Target, a bacterial HEPN domain protein: MSEQVEKWLLKAEHDLIVARNESKIEGAPTDVICFHCQQAVEKYLKAFLTHHQVDMRRTHNIAELLTLCIEKDRDFEELKKRRIYELTIYAVQVRYPDDFYIPSPEETTEALTMAEYTRAFVMRKLS

Starting binder, a nanobody: EVQLVESGGGVVQPGGSLRLSCVASRITFPPLVMAWYRQTPGNQRDWLATIIIDGFSKYADSVKGRFTVSRDNAKNTVYLQMNSLRPEDTALYYCRDLINEYWGQGTLVTVSS

Computed backbone of the complex, before any changes:
Amino acid sequence: MSEQVEKWLLKAEHDLIVARNESKIEGAPTDVICFHCQQAVEKYLKAFLTHHQVDMRRTHNIAELLTLCIEKDRDFEELKKRRIYELTIYAVQVRYPDDFYIPSPEETTEALTMAEYTRAFVMRKLS
Amino acid sequence: EVQLVESGGGVVQPGGSLRLSCVASRITFPPLVMAWYRQTPGNQRDWLATIIIDGFSKYADSVKGRFTVSRDNAKNTVYLQMNSLRPEDTALYYCRDLINEYWGQGTLVTVSS
């Protein structure tokens, strides 16, 4: 496993650790939790693409990264079926009229589930 | 390449209603965050409303209570229901995919007696 792949995995692990820890705290900011879930998923996909030396310079979101992953390994269709690309909502700052909405507890639980599933999926592919 | 096509514009009397549609085609993934804007000649496009894939929406103060945004995810279509229309609502109306930053071509709404 290359040094660059290990760097992506480390950064993804840090995001997921933060998301898990904050999710255990009553009243924690759900927008921050969901943001870290989105960041973790993005970095796990980048680790996979880096491992396979795929050019991802023209990618800007999870959907684009996932398309490249599917082209490389069709098993990634499972992540598309689980709608992990919807996590991109939590990274986008909508300019009008307010900055952001607050995710519900249900949305937060789903974001964590998507991130944990993606982690397990990618780690298995890299093993 | 994503394509956004607005429709439903037309001429209506003050106090009337119109429903605009925006259909997304040539897509691999459903549009996650969509917005409506309008533009009068010589001005920048003004934001009106945003809707996300789960139906959560927000509105500009100028249209709150008169306009309602909605979506049909099975058809990849977003709607703008415009009620109690006024002459100042006359504009070219656009939809936009905020994630990928695509614009539609616009549909003209004219409110006049």
């Amino acid at each position: 496993m290359s040094e660059q792949v290990e760097k992506w995995l480390l950064k993804a692990e840090h995001d997921l650790i933060v998301a898990r820890n904050e999710s255990k705290i009553e009243g924690a900011p759900t927008d921050v939790i969901c943001f870290h879930c989105q960041q973790a998923v993005e970095k796990y996909l980048k680790a996979f693409l880096t491992h396979h030396q795929v050019d991802m310079r023209r990618t800007h979101n999870i959907a684009e990264l996932l398309t490249l992953c599917i082209e490389k390994d069709r098993d990634f269709e499972e992540l598309k079926k689980r709608r992990i690309y919807e996590l991109t909502i939590y990274a986008v700052q909508v300019r009008y009229p307010d900055d952001f909405y607050i995710p519900s507890p249900e949305e937060t639980t789903e974001a964590l589930t998507m991130a944990e599933y993606t982690r397990a999926f990618v780690m298995r592919k890299l093993s | 390449e994503v394509q956004l096509v607005e429709s439903g514009g037309g001429v209506v009397q003050p106090g009337g209603s119109l429903r605009l549609s925006c259909v997304a085609s040539r897509i691999t993934f459903p549009p996650l965050v969509m917005a409506w804007y309008r533009q009068t000649p010589g001005n920048q496009r003004d934001w009106l409303a945003t809707i996300i894939i789960d139906g959560f929406s927000k509105y500009a103060d100028s249209v709150k209570g008169r306009f309602t945004v909605s979506r049909d995810n099975a058809k990849n279509t977003v709607y703008l229901q415009m009620n109690s229309l006024r002459p100042e609502d006359t504009a070219l109306y656009y939809c936009r995919d905020l994630i990928n930053e695509y614009w539609g071509q616009g549909t003209l709404v004219t409110v006049s007696s």

The site combines a helical surface of the target, including K80, Y85, E86, T88, I89 and V92, with N61 and the stretch from Y96 to Y101. The binder's CDR1 loop lies against target Y85, CDR2 reaches target E86, D98 and Y101, and CDR3 meets target N61, T88 and V92.

All structures and binding outcomes here come from computation, not experiment. Numbering runs sequentially along each chain rather than following an antibody scheme, and substitutions are always in the binder.

## Design 1: L98R+I99V

With L98R+I99V, the binder likely ranks above the starting sequence. In CDR3, L98 has no steady contact, whereas R98 packs against target Y96 and forms a salt bridge with target D99. The smaller V99 keeps target T88 and trades target V92 for N61. The new charge pairing is a plausible source of the gain, though the substitutions are not separated. This design becomes the current lead.

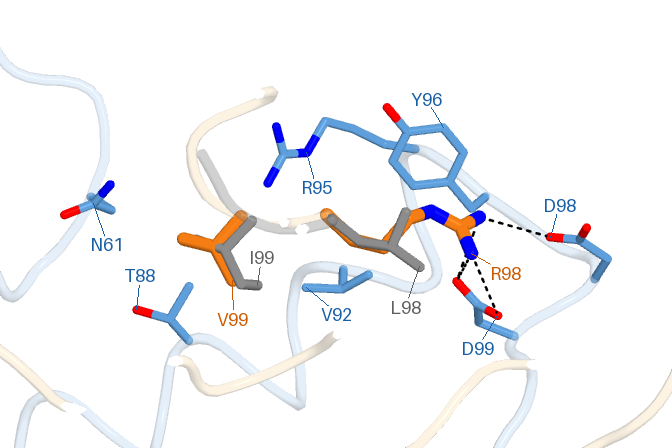
L98R+I99V near target N61, T88, Y96 and D99, with old side chains gray, new ones orange and target residues blue. Only one of the repeated predictions is pictured each time, with dashes for its possible hydrogen bonds; the text follows the consensus of the predictions, so the two can differ.

## Design 2: K58R+R98I+V99I

K58R+R98I+V99I yields a binder predicted to grip the target far less firmly than the current lead. No reliable pose emerges. In the lead, binder K58 in CDR2 hydrogen-bonds to the backbone of target D98 and F100, and binder R98 supplies a salt bridge that isoleucine cannot. Yet the starting binder docks with I99 and without that bridge, so the cause is unresolved.

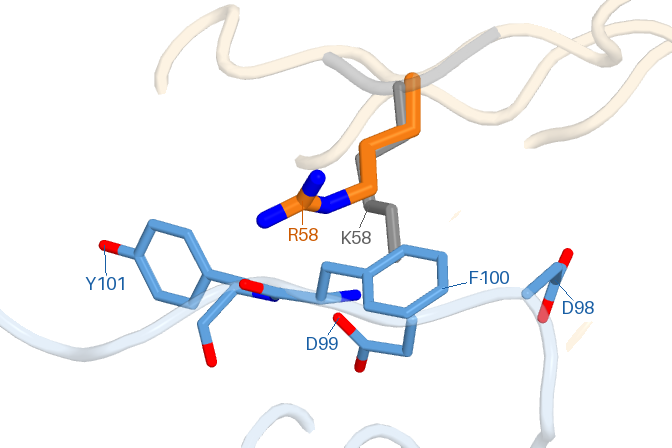
K58R beside target D98, D99, F100 and Y101.

## Design 3: V99W

Swapping in V99W is expected to leave a much weaker binder, with no dependable pose. Binder V99 sits against target N61 and T88, and tryptophan's double ring is probably too large for that space.

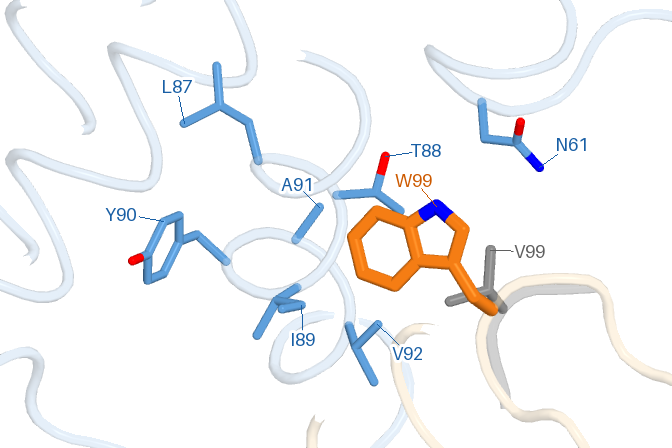
V99W laid onto the earlier design's pose, near target N61, T88 and V92.

## Design 4: L32H+R98K

Owing to L32H+R98K, the modelled complex weakens sharply, and the binder cannot be placed with confidence. L32 in CDR1 rests on target Y85, E86 and I89, a largely nonpolar contact that histidine may suit poorly. Lysine keeps the charge of binder R98 but lacks its flat guanidinium group. Either change could be responsible.

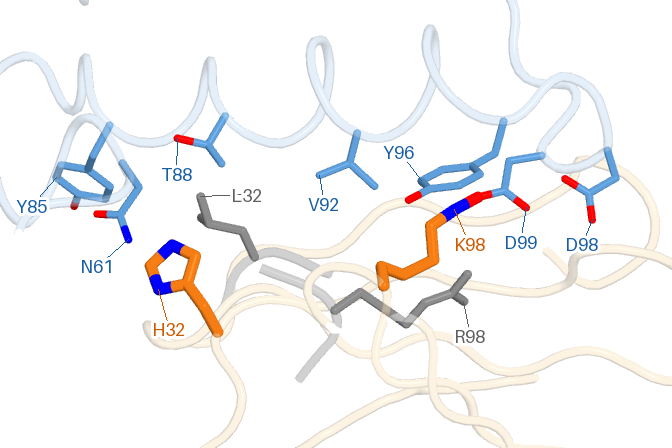
L32H+R98K among target Y85, T88, Y96 and D99.

## Design 5: V33F

For V33F, the predicted consequence for complex formation is little or no difference. V33 in CDR1 touches target I89 and V92, while F33 touches target V92 and Q93. Binder W47 gains contact with target D99, but hydrogen bonds from binder K58 to target D98 and binder E101 to target Y96 disappear. The ring fits, apparently without net benefit, and the lead keeps valine.

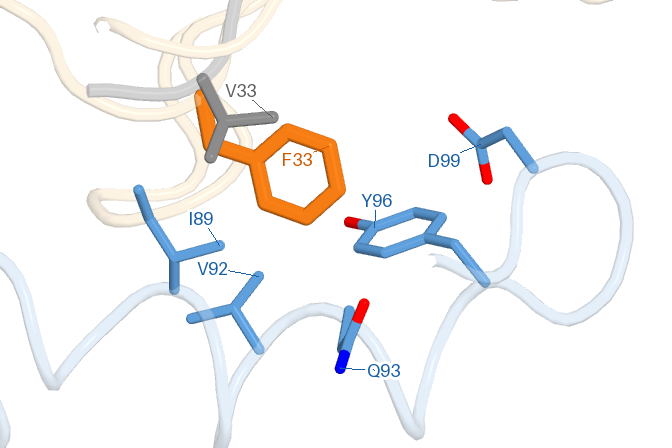
V33F near target I89, V92 and Q93.

## Design 6: I52G+V99L

With I52G+V99L, the binder likely ranks far below the current lead, and its placement is uncertain. Glycine removes the CDR2 side chain that packs against target I89 and Y101, and adds backbone flexibility. Leucine branches farther out than valine and may crowd target N61 and T88. Their separate costs are unknown.

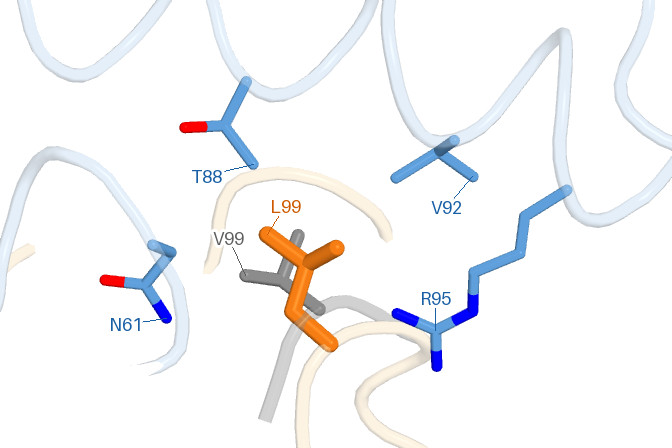
V99L beside target N61, T88, V92 and R95.

## Design 7: V33Y

V33Y yields a binder predicted to grip the target much more firmly than the current lead. Y33 keeps valine's contacts with target I89 and V92, adds target Q93 and D99, and hydrogen-bonds to that aspartate. Binder F56 also gains contact with target D99.

Compare phenylalanine, which brings no gain and sheds the same two hydrogen bonds from binder K58 and E101. The side chains differ only by a hydroxyl, so its bond to target D99 is the likeliest explanation. V33Y joins the lead.

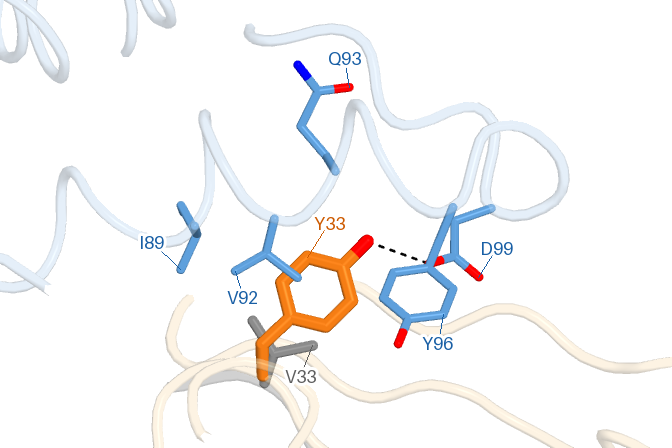
V33Y near target I89, V92, Q93 and D99.

## Design 8: I53V+D54G

Swapping in I53V+D54G is expected to leave an about equally good binder. In CDR2, V53 packs against target E86 as isoleucine does. Glycine gives up the hydrogen bond from binder D54 to target Y101, but also removes a negative charge near target E107. These effects may cancel. Neither substitution is kept.

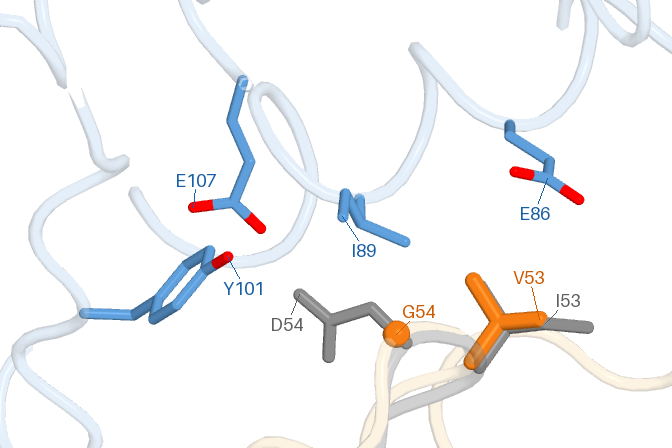
I53V+D54G beside target E86, I89, Y101 and E107.

## Design 9: F56Y+R98N

Owing to F56Y+R98N, the modelled complex weakens. Binder N98 still touches target Y96 and makes a backbone hydrogen bond to it, but the salt bridge to target D99 is gone. Y56 in CDR2 keeps target Y101 and loses target D99, while binder D54 loses its hydrogen bond. Reduced engagement of target D99 may explain the decline, with either substitution contributing.

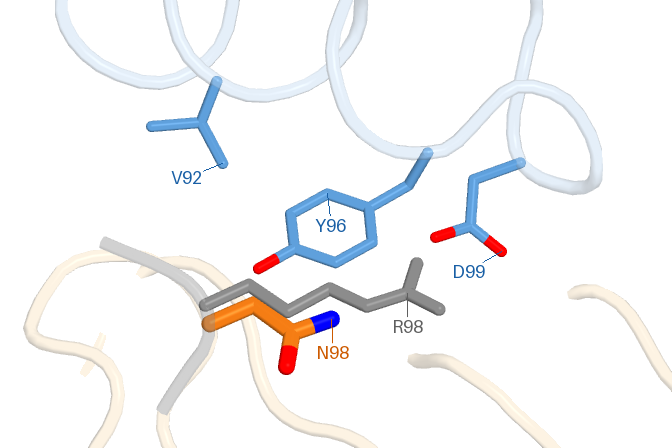
R98N near target V92, Y96 and D99.

## Design 10: I53V

For I53V alone, the predicted consequence is essentially no change in binding. Both side chains contact target E86, so isoleucine's extra carbon seems dispensable. Binder K58 regains its hydrogen bond to the backbone of target D98 without evident benefit. The lead keeps I53.

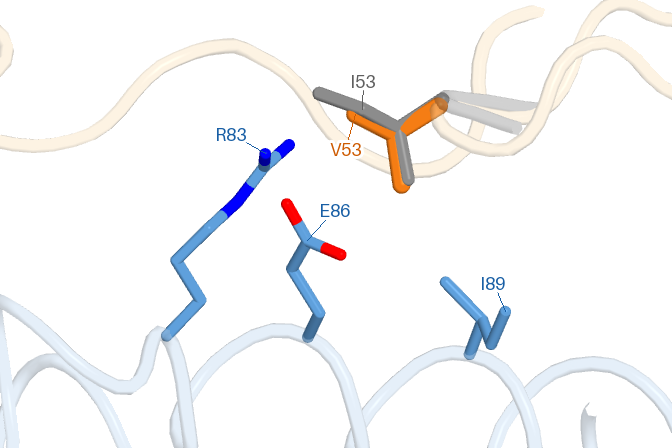
I53V beside target R83, E86 and I89.

## Design 11: T50I+F56H+N100P

With T50I+F56H+N100P, the binder likely ranks far below the current lead, and no trustworthy pose is found. Isoleucine cannot make the hydrogen bond from T50 in CDR2 to target D99. Histidine offers target D99 and Y101 a smaller, more polar ring. Proline cannot reproduce the hydrogen bond from binder N100 to target N61, and it constrains CDR3. Any of these could contribute.

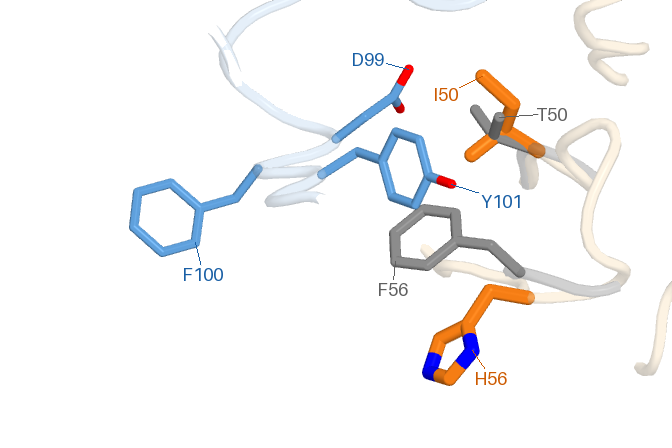
T50I+F56H laid onto the earlier design's pose, near target D99, F100 and Y101.

## Design 12: T28D+T50V+S57T

T28D+T50V+S57T yields a binder predicted to grip the target more firmly than the current lead. Binder position 28 only grazes target K80 before and after, and position 57 has no steady contact. V50 packs against target D99 without threonine's hydrogen bond. Binder K58 regains its bond to the backbone of target D98, while binder Y33 loses packing against target D99.

These contacts do not explain the gain, though attraction between binder D28 and target K80 might help. All three substitutions are carried forward.

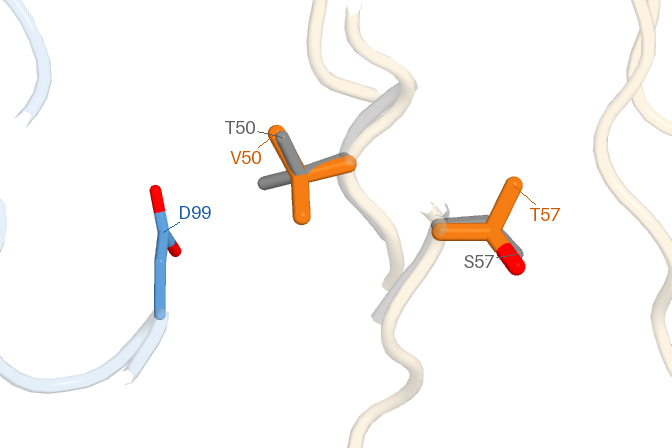
T50V+S57T near target D99.

## Design 13: F29L+L32D+R96N

Swapping in F29L+L32D+R96N is expected to leave a much weaker binder, docked in a different pose. F29 in CDR1 packs against target A63, K80 and Y85, but L29 has no steady contact. Binder D32 leaves target Y85 and E86 and hydrogen-bonds to target N61. In CDR3, N96 loses arginine's faint contact with target Y96. Losing both hydrophobic contacts with target Y85 plausibly unseats CDR1.

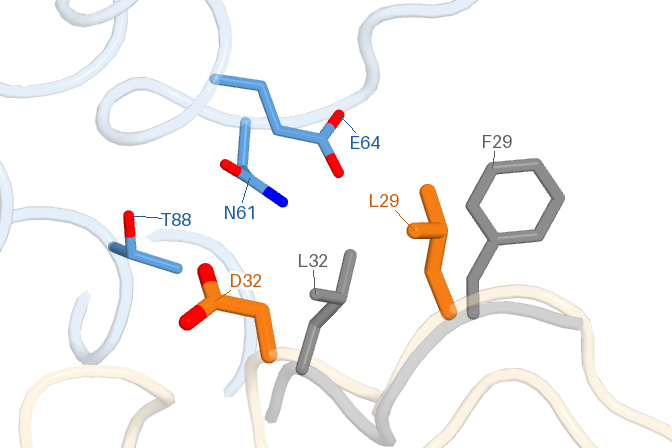
F29L+L32D with the old binder laid onto the new pose, near target N61, E64 and T88.

## Design 14: P30F+K58E+R96W

Owing to P30F+K58E+R96W, the modelled complex weakens greatly. In CDR1, F30 loses proline's contact with target Y85. Binder E58 loses lysine's hydrogen bond to the backbone of target D98 and only brushes target D99. Binder W96 gains a hydrogen bond to target Y96, evidently not enough to compensate. Reversing a charge beside two target aspartates is a likely cost, though it is not isolated.

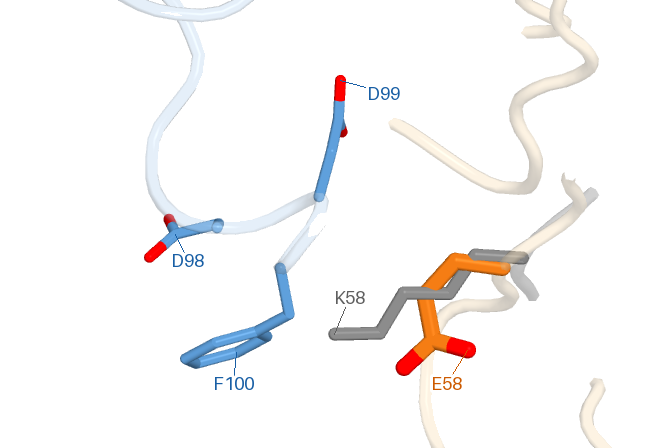
K58E beside target D98, D99 and F100.

## Design 15: V50D

For V50D, the predicted consequence for complex formation is a large loss. Where valine packs against target D99, aspartate sets one negative charge beside another. Binder Y33 also loses its hydrogen bond to target D99 and its contact with target Q93. Repulsion probably disturbs this whole cluster, since neutral threonine and valine both fit here.

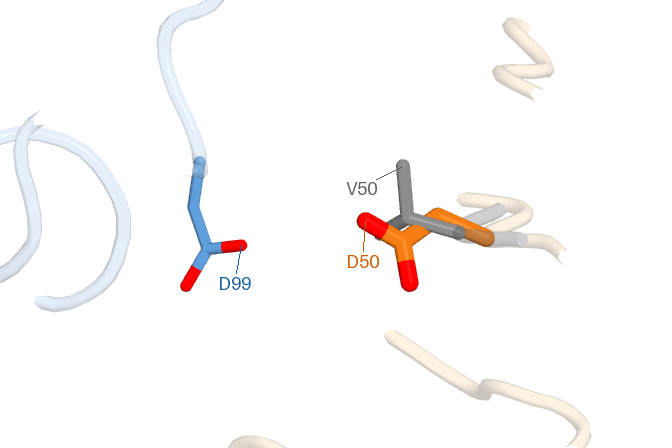
V50D beside target D99.

## Design 16: I52A+F56M

With I52A+F56M, the binder likely ranks far below the current lead. Binder A52 hardly reaches target I89 and no longer touches target Y101. M56 keeps target Y101 but loses target D99, and binder D54 loses its contacts with that tyrosine. Together, the substitutions appear to strip away much of the packing around target Y101.

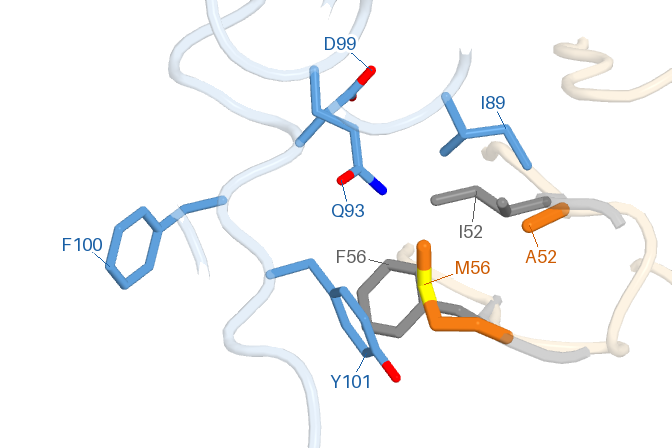
I52A+F56M among target I89, D99 and Y101.

## Design 17: V50H+D54M

V50H+D54M yields a binder predicted to grip the target far less firmly than the current lead. Binder H50 hydrogen-bonds to target D99, but binder F56 and K58 stop packing against that residue. M54 moves from target Y101 to I89. Because losing binder D54 is tolerated in design 8, crowding by histidine is a reasonable suspect, although methionine may add its own cost.

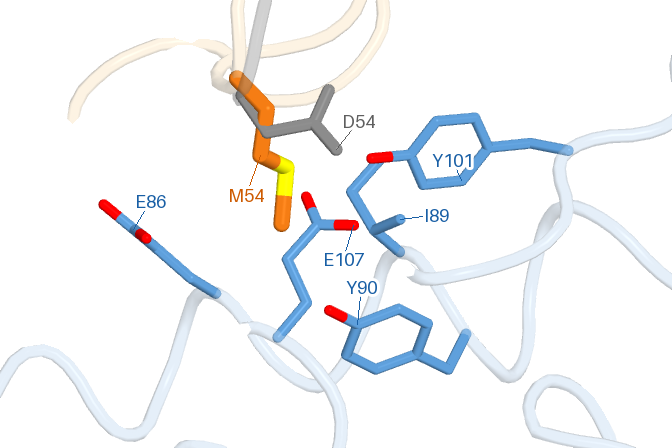
D54M near target E86, I89, Y101 and E107.

## Design 18: F29M

Swapping in F29M is expected to leave a binder about as good as the current lead. Methionine keeps phenylalanine's contacts with target A63, K80 and Y85, suggesting that hydrophobic reach matters more here than an aromatic ring. The lead keeps F29.

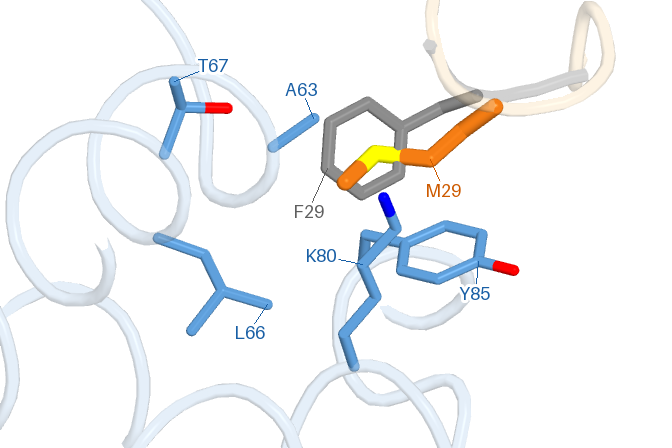
F29M among target A63, K80 and Y85.

## The best design

Design 12 is the overall best, carrying T28D+V33Y+T50V+S57T+L98R+I99V. Its modelled interface is confident, and its predicted binding is far better than that of the starting nanobody.

Final sequence: EVQLVESGGGVVQPGGSLRLSCVASRIDFPPLYMAWYRQTPGNQRDWLAVIIIDGFTKYADSVKGRFTVSRDNAKNTVYLQMNSLRPEDTALYYCRDRVNEYWGQGTLVTVSS

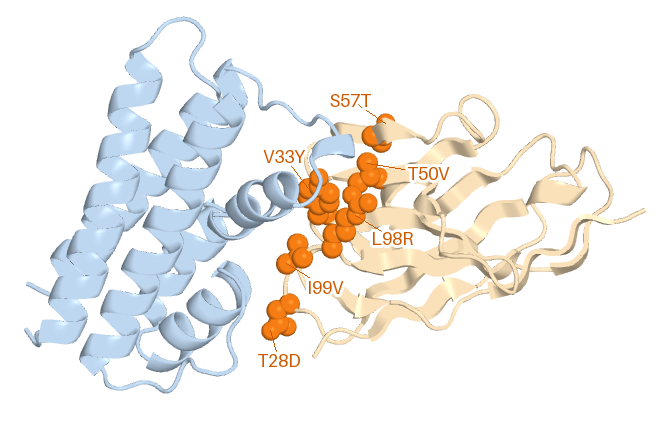
The whole final complex, with the target pale blue, the binder pale orange and side chains that differ from the start as orange spheres.

## What this target wants

The predictions favor a binder organized around target D99. Tyrosine at binder position 33 has the clearest support, hydrogen-bonding to that aspartate while covering target I89, V92 and Q93. Arginine at binder 98 adds a salt bridge and packs against target Y96, though it is never tested alone. Nearby, the models favor a small neutral residue at binder 50 and lysine at 58.

Hydrophobic packing surrounds this polar center. Binder F29, P30 and L32 cover target Y85, with methionine also acceptable at 29, while binder I52 and F56 enclose target Y101. Compact V99 in the binder fits against target N61, T88 and V92, and binder N100 hydrogen-bonds to target N61. Binder positions 53 and 54 tolerate valine and glycine.

The predictions argue most directly against a negative charge at binder 50 and a bulky ring at 99. On evidence from combined substitutions only, they also discourage an acid at binder 58, polar residues at 32, shrinking I52, and replacing F56 or R98.